# Interface mutations in a nanobody designed against an ArnR1-like protein

The starting design is a 123-residue nanobody (VHH) that rests all three of its binding loops (CDRs) on a largely helical surface of its target, an ArnR1-like winged helix-turn-helix domain-containing protein from Candidatus Lokiarchaeota. All structures and binding effects are computed, not measured, and may be mistaken.

Target sequence: MVFNFPLQNSLTILNILIGYRILIFEDLIGLLKKKGFKDTLAVLINQKDYKTDRHTFYNELNKFSYYNSFFRVKEELIKKGLIVIENTTKVKTIRLTEKGLEVYNKLNEINDMIKK

Starting design: QVQLQESGGGLVQPGGSLRLSCAASGFTFKFYFMGWVRQAPGEGREWVSAIDPDEVYIYYADSVKGRFTIARDNVKNTLYLLMDSLKSDDTAVYYCARVLKFNPDTGMEVDYWGQGTQVTVSS

Structure prediction before any mutation:
Amino acid sequence: MVFNFPLQNSLTILNILIGYRILIFEDLIGLLKKKGFKDTLAVLINQKDYKTDRHTFYNELNKFSYYNSFFRVKEELIKKGLIVIENTTKVKTIRLTEKGLEVYNKLNEINDMIKK
Amino acid sequence: QVQLQESGGGLVQPGGSLRLSCAASGFTFKFYFMGWVRQAPGEGREWVSAIDPDEVYIYYADSVKGRFTIARDNVKNTLYLLMDSLKSDDTAVYYCARVLKFNPDTGMEVDYWGQGTQVTVSS
């Protein structure tokens, strides 16, 4: 029997797997731990076209949460391309992007898999 | 430790102006709606104005619209209230407030208050 796992390849595979879980899941786990991510999705997913004016967004959020939950995540959600905020003199809206909706749908699929 | 320190109150004549300031510390100021609440002698507290972190949702009580201006500086962690055309009915202790929820019909939910600054408007 001549077969060995090369030690370097085994350590590299382990480091890649640990790295992938840390890197790939670090962004996701970090986001999922933030109450404001769930709260923002909960408001926007129930709006027509996943969009609302800022006044309505705040009122819906305040039915179950506080303003600061959203503001803690606002810049991150924008930077990750999950929401868009328009603050012109005429338009003051918040919207879930196509990417944000896709992320929501995939998280629902995962959640359904775990339940069943 | 959350601290809110108001300043700028005083005695003024009717028609006068005052600028209130509130220095905030012990929390991330830019994450919070901030507001002003006042309490006149023998009365309950009433909300005066609120401003969101992005300065796009600004609210005034009907009694002060057009006379008072709320502003914030998220770099200096400071909240302001510019009061113009002051009336005797504006006499009150003014409190800086950290706002958790706000609805103009049901009021302002506040978790931290300052000590207050006295504003007195009299001849």

Residues are numbered sequentially along each chain, not by an antibody scheme. In CDR1, Phe31 lies against target Phe71 and Arg72, and Tyr32 against target Asn68, while Phe33 meets an aromatic patch formed by target Tyr58, Tyr67 and Phe71. In CDR2, Asp52 and Asp54 form salt bridges with target Arg54. CDR3 covers target Asn62, Tyr66 and Tyr67.

## 1. P53M

Methionine replaces Pro53, a CDR2 residue that rests on target Phe71. The predicted effect is strongly negative, and the starting design stays. No reliable binding pose emerges. The loop may need proline's compact, rigid ring, which a long, flexible side chain cannot imitate.

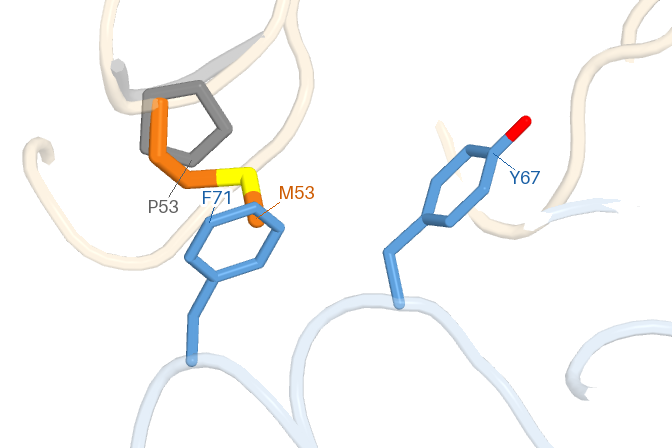
P53M is overlaid on the earlier design's pose near target Tyr67 and Phe71, with the old side chain gray, the new one orange and target residues blue. Here and below, any dashes link polar atoms that lie close in one sampled model; the text counts only contacts that most of the models share.

## 2. F33A

Binder Phe33, which touches target Tyr58, Tyr67 and Phe71, is cut back to alanine. The mutation is expected to enhance affinity and is carried forward.

Ala33 touches only target Tyr67, but its neighbors adjust. Binder Asp52 moves its hydrogen bond from target Tyr58 to Tyr67, and binder Pro53 and Asp54 gain contact with target Tyr67 and Phe71, respectively. Binder Phe102 loses its hold on target Tyr67. Removing the bulky ring probably lets CDR2 settle closer to the aromatic patch.

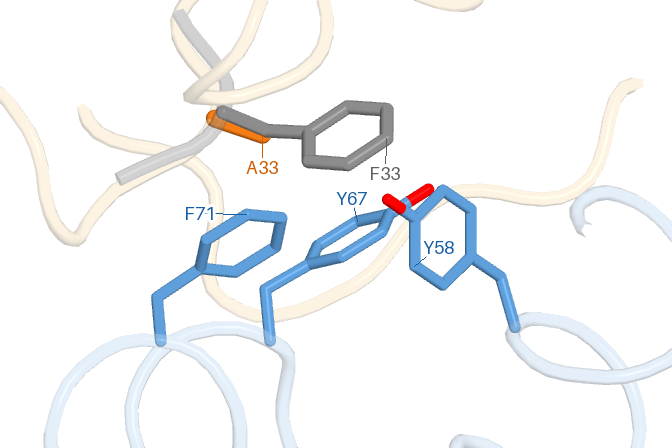
F33A is shown with target Tyr58, Tyr67 and Phe71.

## 3. F31Y

This mutation adds a hydroxyl to binder Phe31, which now lies against target Asn68, Phe71 and Arg72. Predicted affinity is about that of the best design so far, so phenylalanine stays. Tyr31 keeps these partners and adds a hydrogen bond between its backbone and that of target Asn68. The shared ring seems to matter more than the hydroxyl.

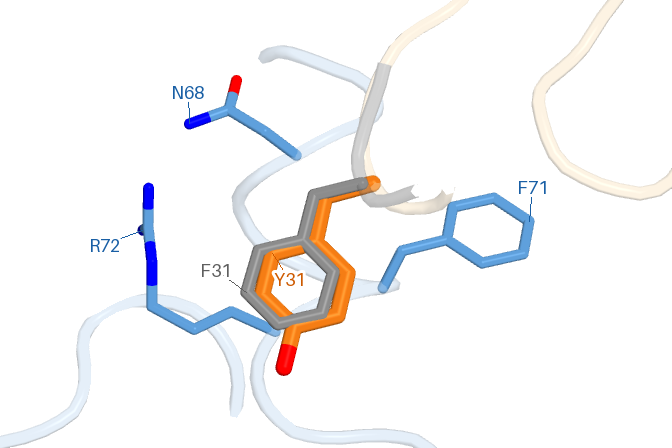
F31Y appears beside target Asn68, Phe71 and Arg72.

## 4. K101L

In CDR3, Lys101 contacts target Asn62 and Tyr66 and hydrogen-bonds to the Asn62 backbone. Changing it to leucine is expected to reduce affinity sharply, and lysine is retained. The mutant cannot be placed on the target with confidence. Leucine is shorter and has no side-chain hydrogen-bond donor, so it likely removes a polar anchor.

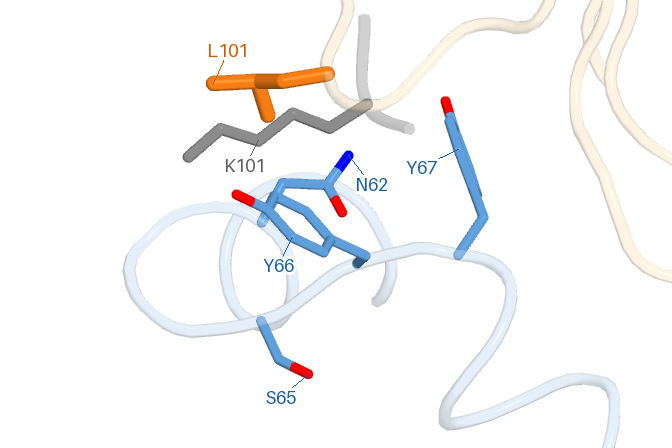
K101L is shown with target Asn62, Ser65, Tyr66 and Tyr67.

## 5. F31D

Aspartate takes the place of binder Phe31, whose ring meets target Asn68, Phe71 and Arg72. A large negative effect is predicted, and the mutation is dropped. How this design would sit is uncertain. Although aspartate could in principle pair with target Arg72, a small charged group is probably a poor substitute for a broad aromatic face.

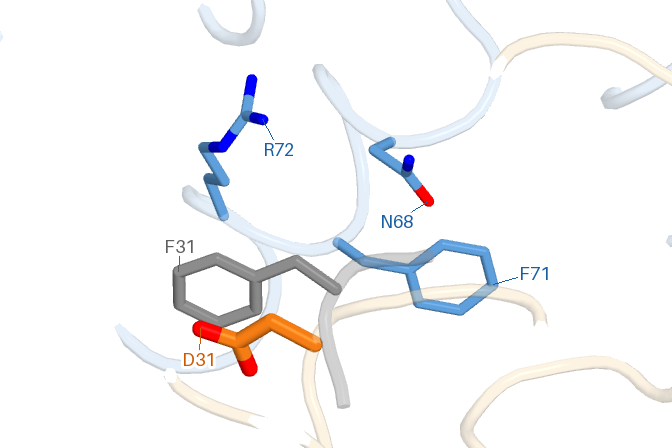
F31D is drawn near target Asn68, Phe71 and Arg72.

## 6. Y57I

Tyr57 of CDR2, in contact with target Arg54, His55 and Tyr58, becomes isoleucine. The predicted effect is positive, and Y57I joins F33A in the best design so far.

Ile57 keeps target His55 and Tyr58 as partners. Binder Val56 now reaches target Tyr58, while binder Phe102 returns to target Tyr67 and hydrogen-bonds through its backbone to target Asn62. Binder Asp52 loses its hydrogen bond to target Tyr67. A smaller nonpolar side chain may let both CDR2 and CDR3 fit more closely.

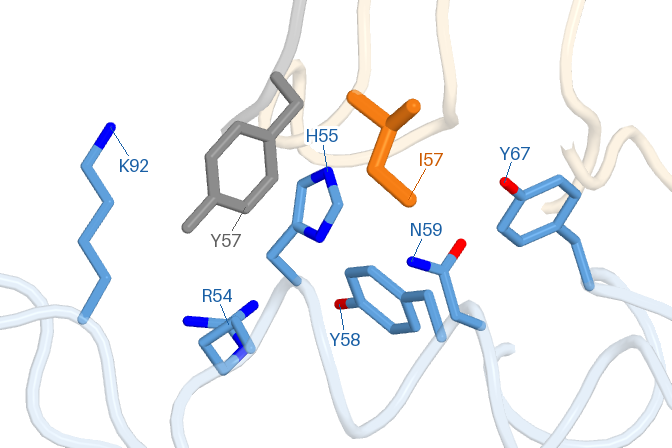
Y57I is shown among target residues including Arg54, His55 and Tyr58.

## 7. P53G

Binder Pro53, now resting on both Tyr67 and Phe71 of the target, is changed to glycine. This is expected to reduce affinity greatly, so proline remains. The design has no dependable pose. Glycine removes the ring's nonpolar surface and frees the backbone, and either change could unsettle CDR2.

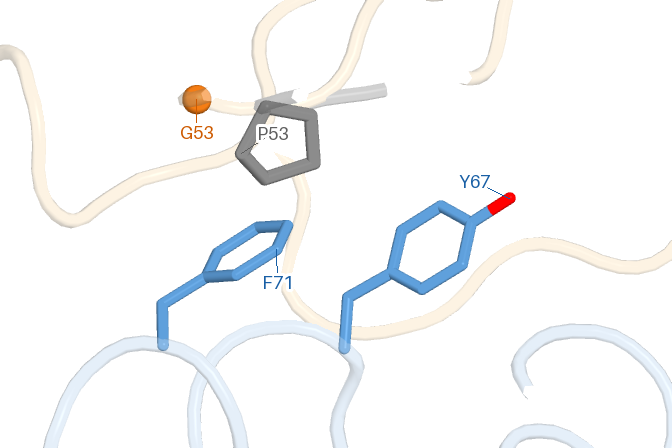
P53G appears with target Tyr67 and Phe71.

## 8. Y32Q

Glutamine replaces binder Tyr32, which lies against target Asn68 and hydrogen-bonds to target Arg72. The predicted effect is strongly negative, and tyrosine is kept. Gln32 only grazes Asn68 and makes no bond to Arg72. Binder Phe31 also loses the backbone hydrogen bond it had by now formed with Asn68, and binder Asp52 leaves target Tyr58. The tyrosine ring plausibly braces CDR1 while positioning its hydroxyl.

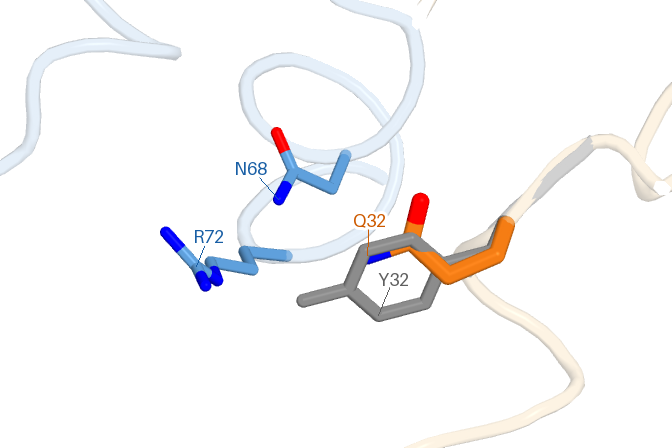
Y32Q is shown with target Asn68 and Arg72.

## 9. D52P

Binder Asp52, which touches target Tyr58 and Tyr67, is mutated to proline. The change is expected to reduce affinity severely and is not adopted. With no trustworthy pose, contacts offer no explanation. A second proline directly before Pro53 may force CDR2 into an unsuitable shape.

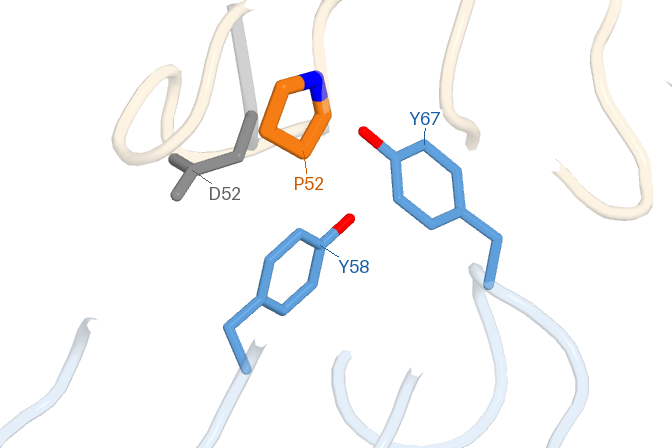
D52P is drawn beside target Tyr58 and Tyr67.

## 10. P53Y

Tyrosine is introduced at binder Pro53, next to its partners, target Tyr67 and Phe71. The predicted effect is large and negative, leaving the best design so far unchanged. No convincing complex is obtained. Aromatic rings can stack, but this site probably lacks room for one, and proline's backbone constraint is lost as well.

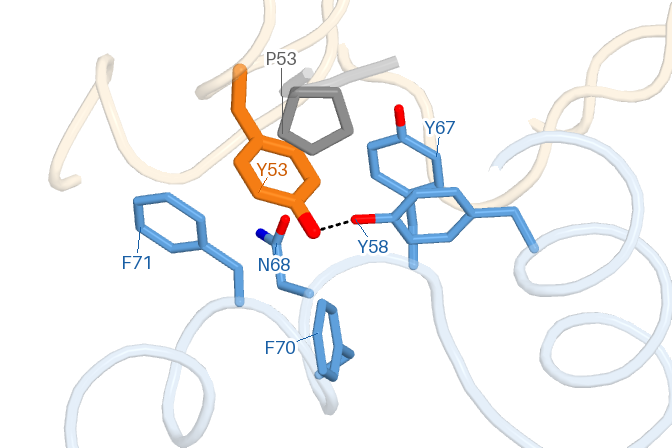
P53Y is shown among target residues including Tyr67, Phe70 and Phe71.

## 11. F31D

Aspartate again replaces binder Phe31, this time with Y57I present. Here Phe31 contacts target Asn68, Phe71 and Arg72 and shares a backbone hydrogen bond with Asn68. The mutation is expected to reduce affinity sharply and is discarded.

Asp31 still touches target Phe71 and Arg72, but forms no salt bridge and loses Asn68. Binder Val56 shifts from target Tyr58 to Lys92, and binder Asp52 leaves target Tyr67. Losing the ring appears to disturb the fit beyond CDR1.

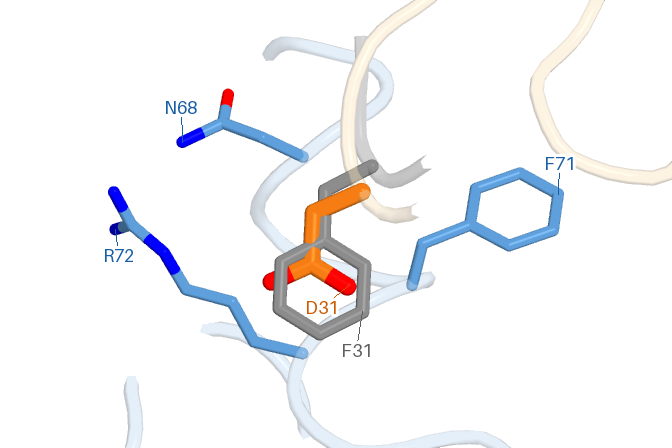
F31D appears with target Asn68, Phe71 and Arg72.

## 12. A33R

Binder Ala33, whose only partner is target Tyr67, becomes arginine. A strongly negative effect is predicted, so alanine stays. The binding arrangement is unresolved, but a long, charged side chain likely crowds the aromatic patch, consistent with the earlier predicted benefit of removing phenylalanine.

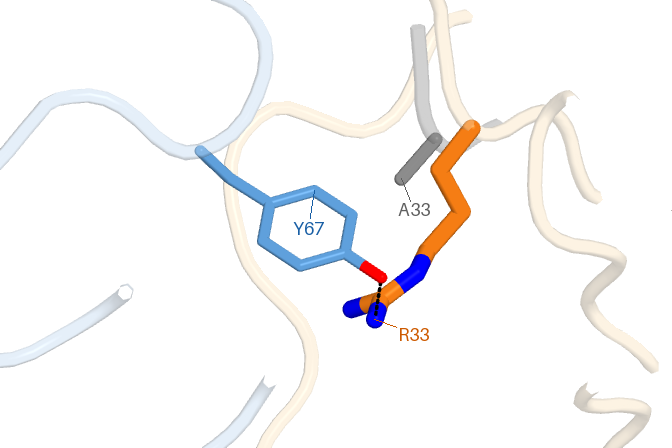
A33R is shown beside target Tyr67.

## 13. V56Q

This design puts glutamine at binder Val56, which contacts target Arg54, His55 and Tyr58. The predicted effect is neutral, and valine is retained. Gln56 touches target Lys92 instead. Binder Asp54 and Ile57 settle against target Arg54, binder Asp52 trades contact with target Tyr67 for a hydrogen bond to target Tyr58, and binder Phe31 loses target Asn68. These gains and losses may cancel.

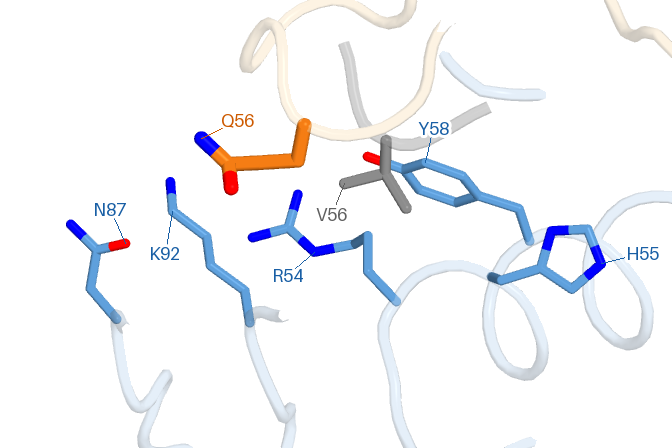
V56Q is drawn with target Arg54, His55, Tyr58, Asn87 and Lys92.

## 14. I57M

Binder Ile57, lying against target His55 and Tyr58, is exchanged for methionine. Little change in affinity is expected, and isoleucine stays. Met57 has the same partners, although binder Phe31 loses target Asn68 and binder Phe102 loses its backbone hydrogen bond to target Asn62. Either medium-sized nonpolar side chain seems adequate here.

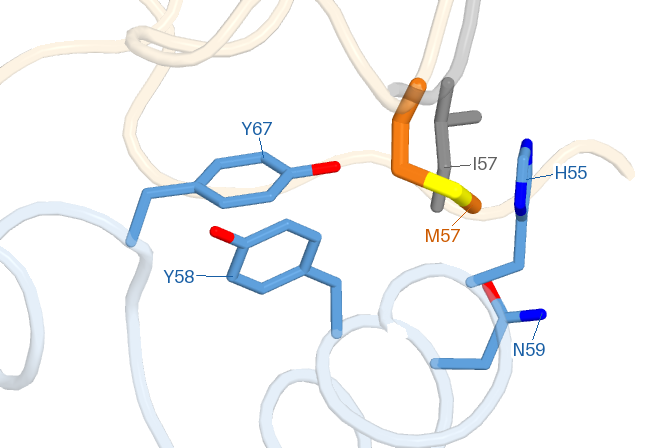
I57M is shown with target His55, Tyr58, Asn59 and Tyr67.

## 15. D54E

Binder Asp54 forms salt bridges with target Arg54 and Lys74, hydrogen-bonds to target Tyr58, and lies against both that tyrosine and target Phe71. Lengthening it to glutamate has essentially no predicted effect, so aspartate remains. Glu54 gives up only the packing against Tyr58, suggesting that the carboxylate matters more than the exact length.

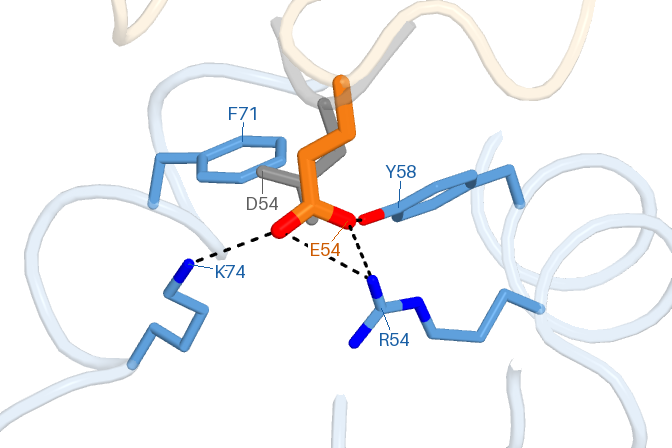
D54E appears with target Arg54, Tyr58, Phe71 and Lys74.

## 16. D52N

Asparagine replaces binder Asp52, which touches target Tyr58 and Tyr67. The mutation is expected to enhance affinity and is kept. Asn52 touches only Tyr67, so contacts alone do not explain the gain. Asp52 no longer had its original salt bridge to target Arg54, and a neutral amide of similar shape may be less costly to bury than an unpaired charge.

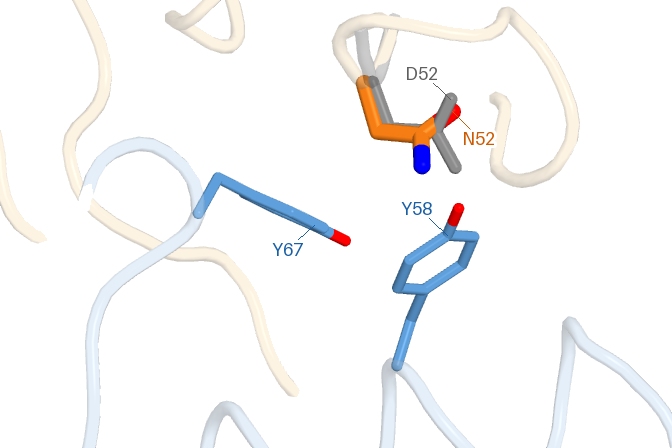
D52N is shown with target Tyr58 and Tyr67.

## The final design and the target's preferences

The best design overall combines F33A, Y57I and D52N. Its interface is modelled with confidence, and its predicted effect on binding relative to the start is strongly positive.

Final design: QVQLQESGGGLVQPGGSLRLSCAASGFTFKFYAMGWVRQAPGEGREWVSAINPDEVIIYYADSVKGRFTIARDNVKNTLYLLMDSLKSDDTAVYYCARVLKFNPDTGMEVDYWGQGTQVTVSS

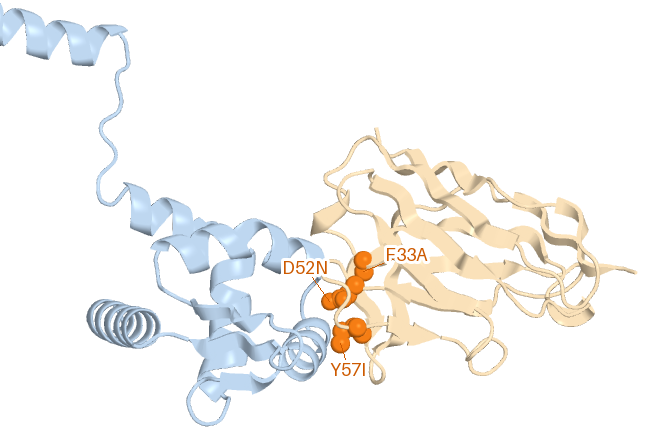
The whole final complex shows the target in pale blue, the binder in pale orange and the side chains that differ from the start as orange spheres.

The predictions favor compact binder residues against the target's Tyr58, Tyr67 and Phe71 patch: alanine at 33, neutral asparagine at 52 and proline at 53. Beside them, either acidic residue at 54 pairs with target Arg54, isoleucine or methionine at 57 covers target His55 and Tyr58, and position 56 accepts valine or glutamine.

Near target Asn68 and Arg72, they favor binder rings: phenylalanine or tyrosine at 31 and tyrosine at 32. In CDR3, Lys101 is preferred to leucine, probably for its bond to the target Asn62 backbone. Binder Leu100, Phe102, Asn103 and Glu109 add hydrogen bonds to target Tyr67, Asn62, Asn59 and Tyr66, respectively, though none was varied.

The predictions argue against bulk at binder position 33, aspartate at 31, glutamine at 32, proline at 52, and replacing Pro53 with either a smaller or a larger residue.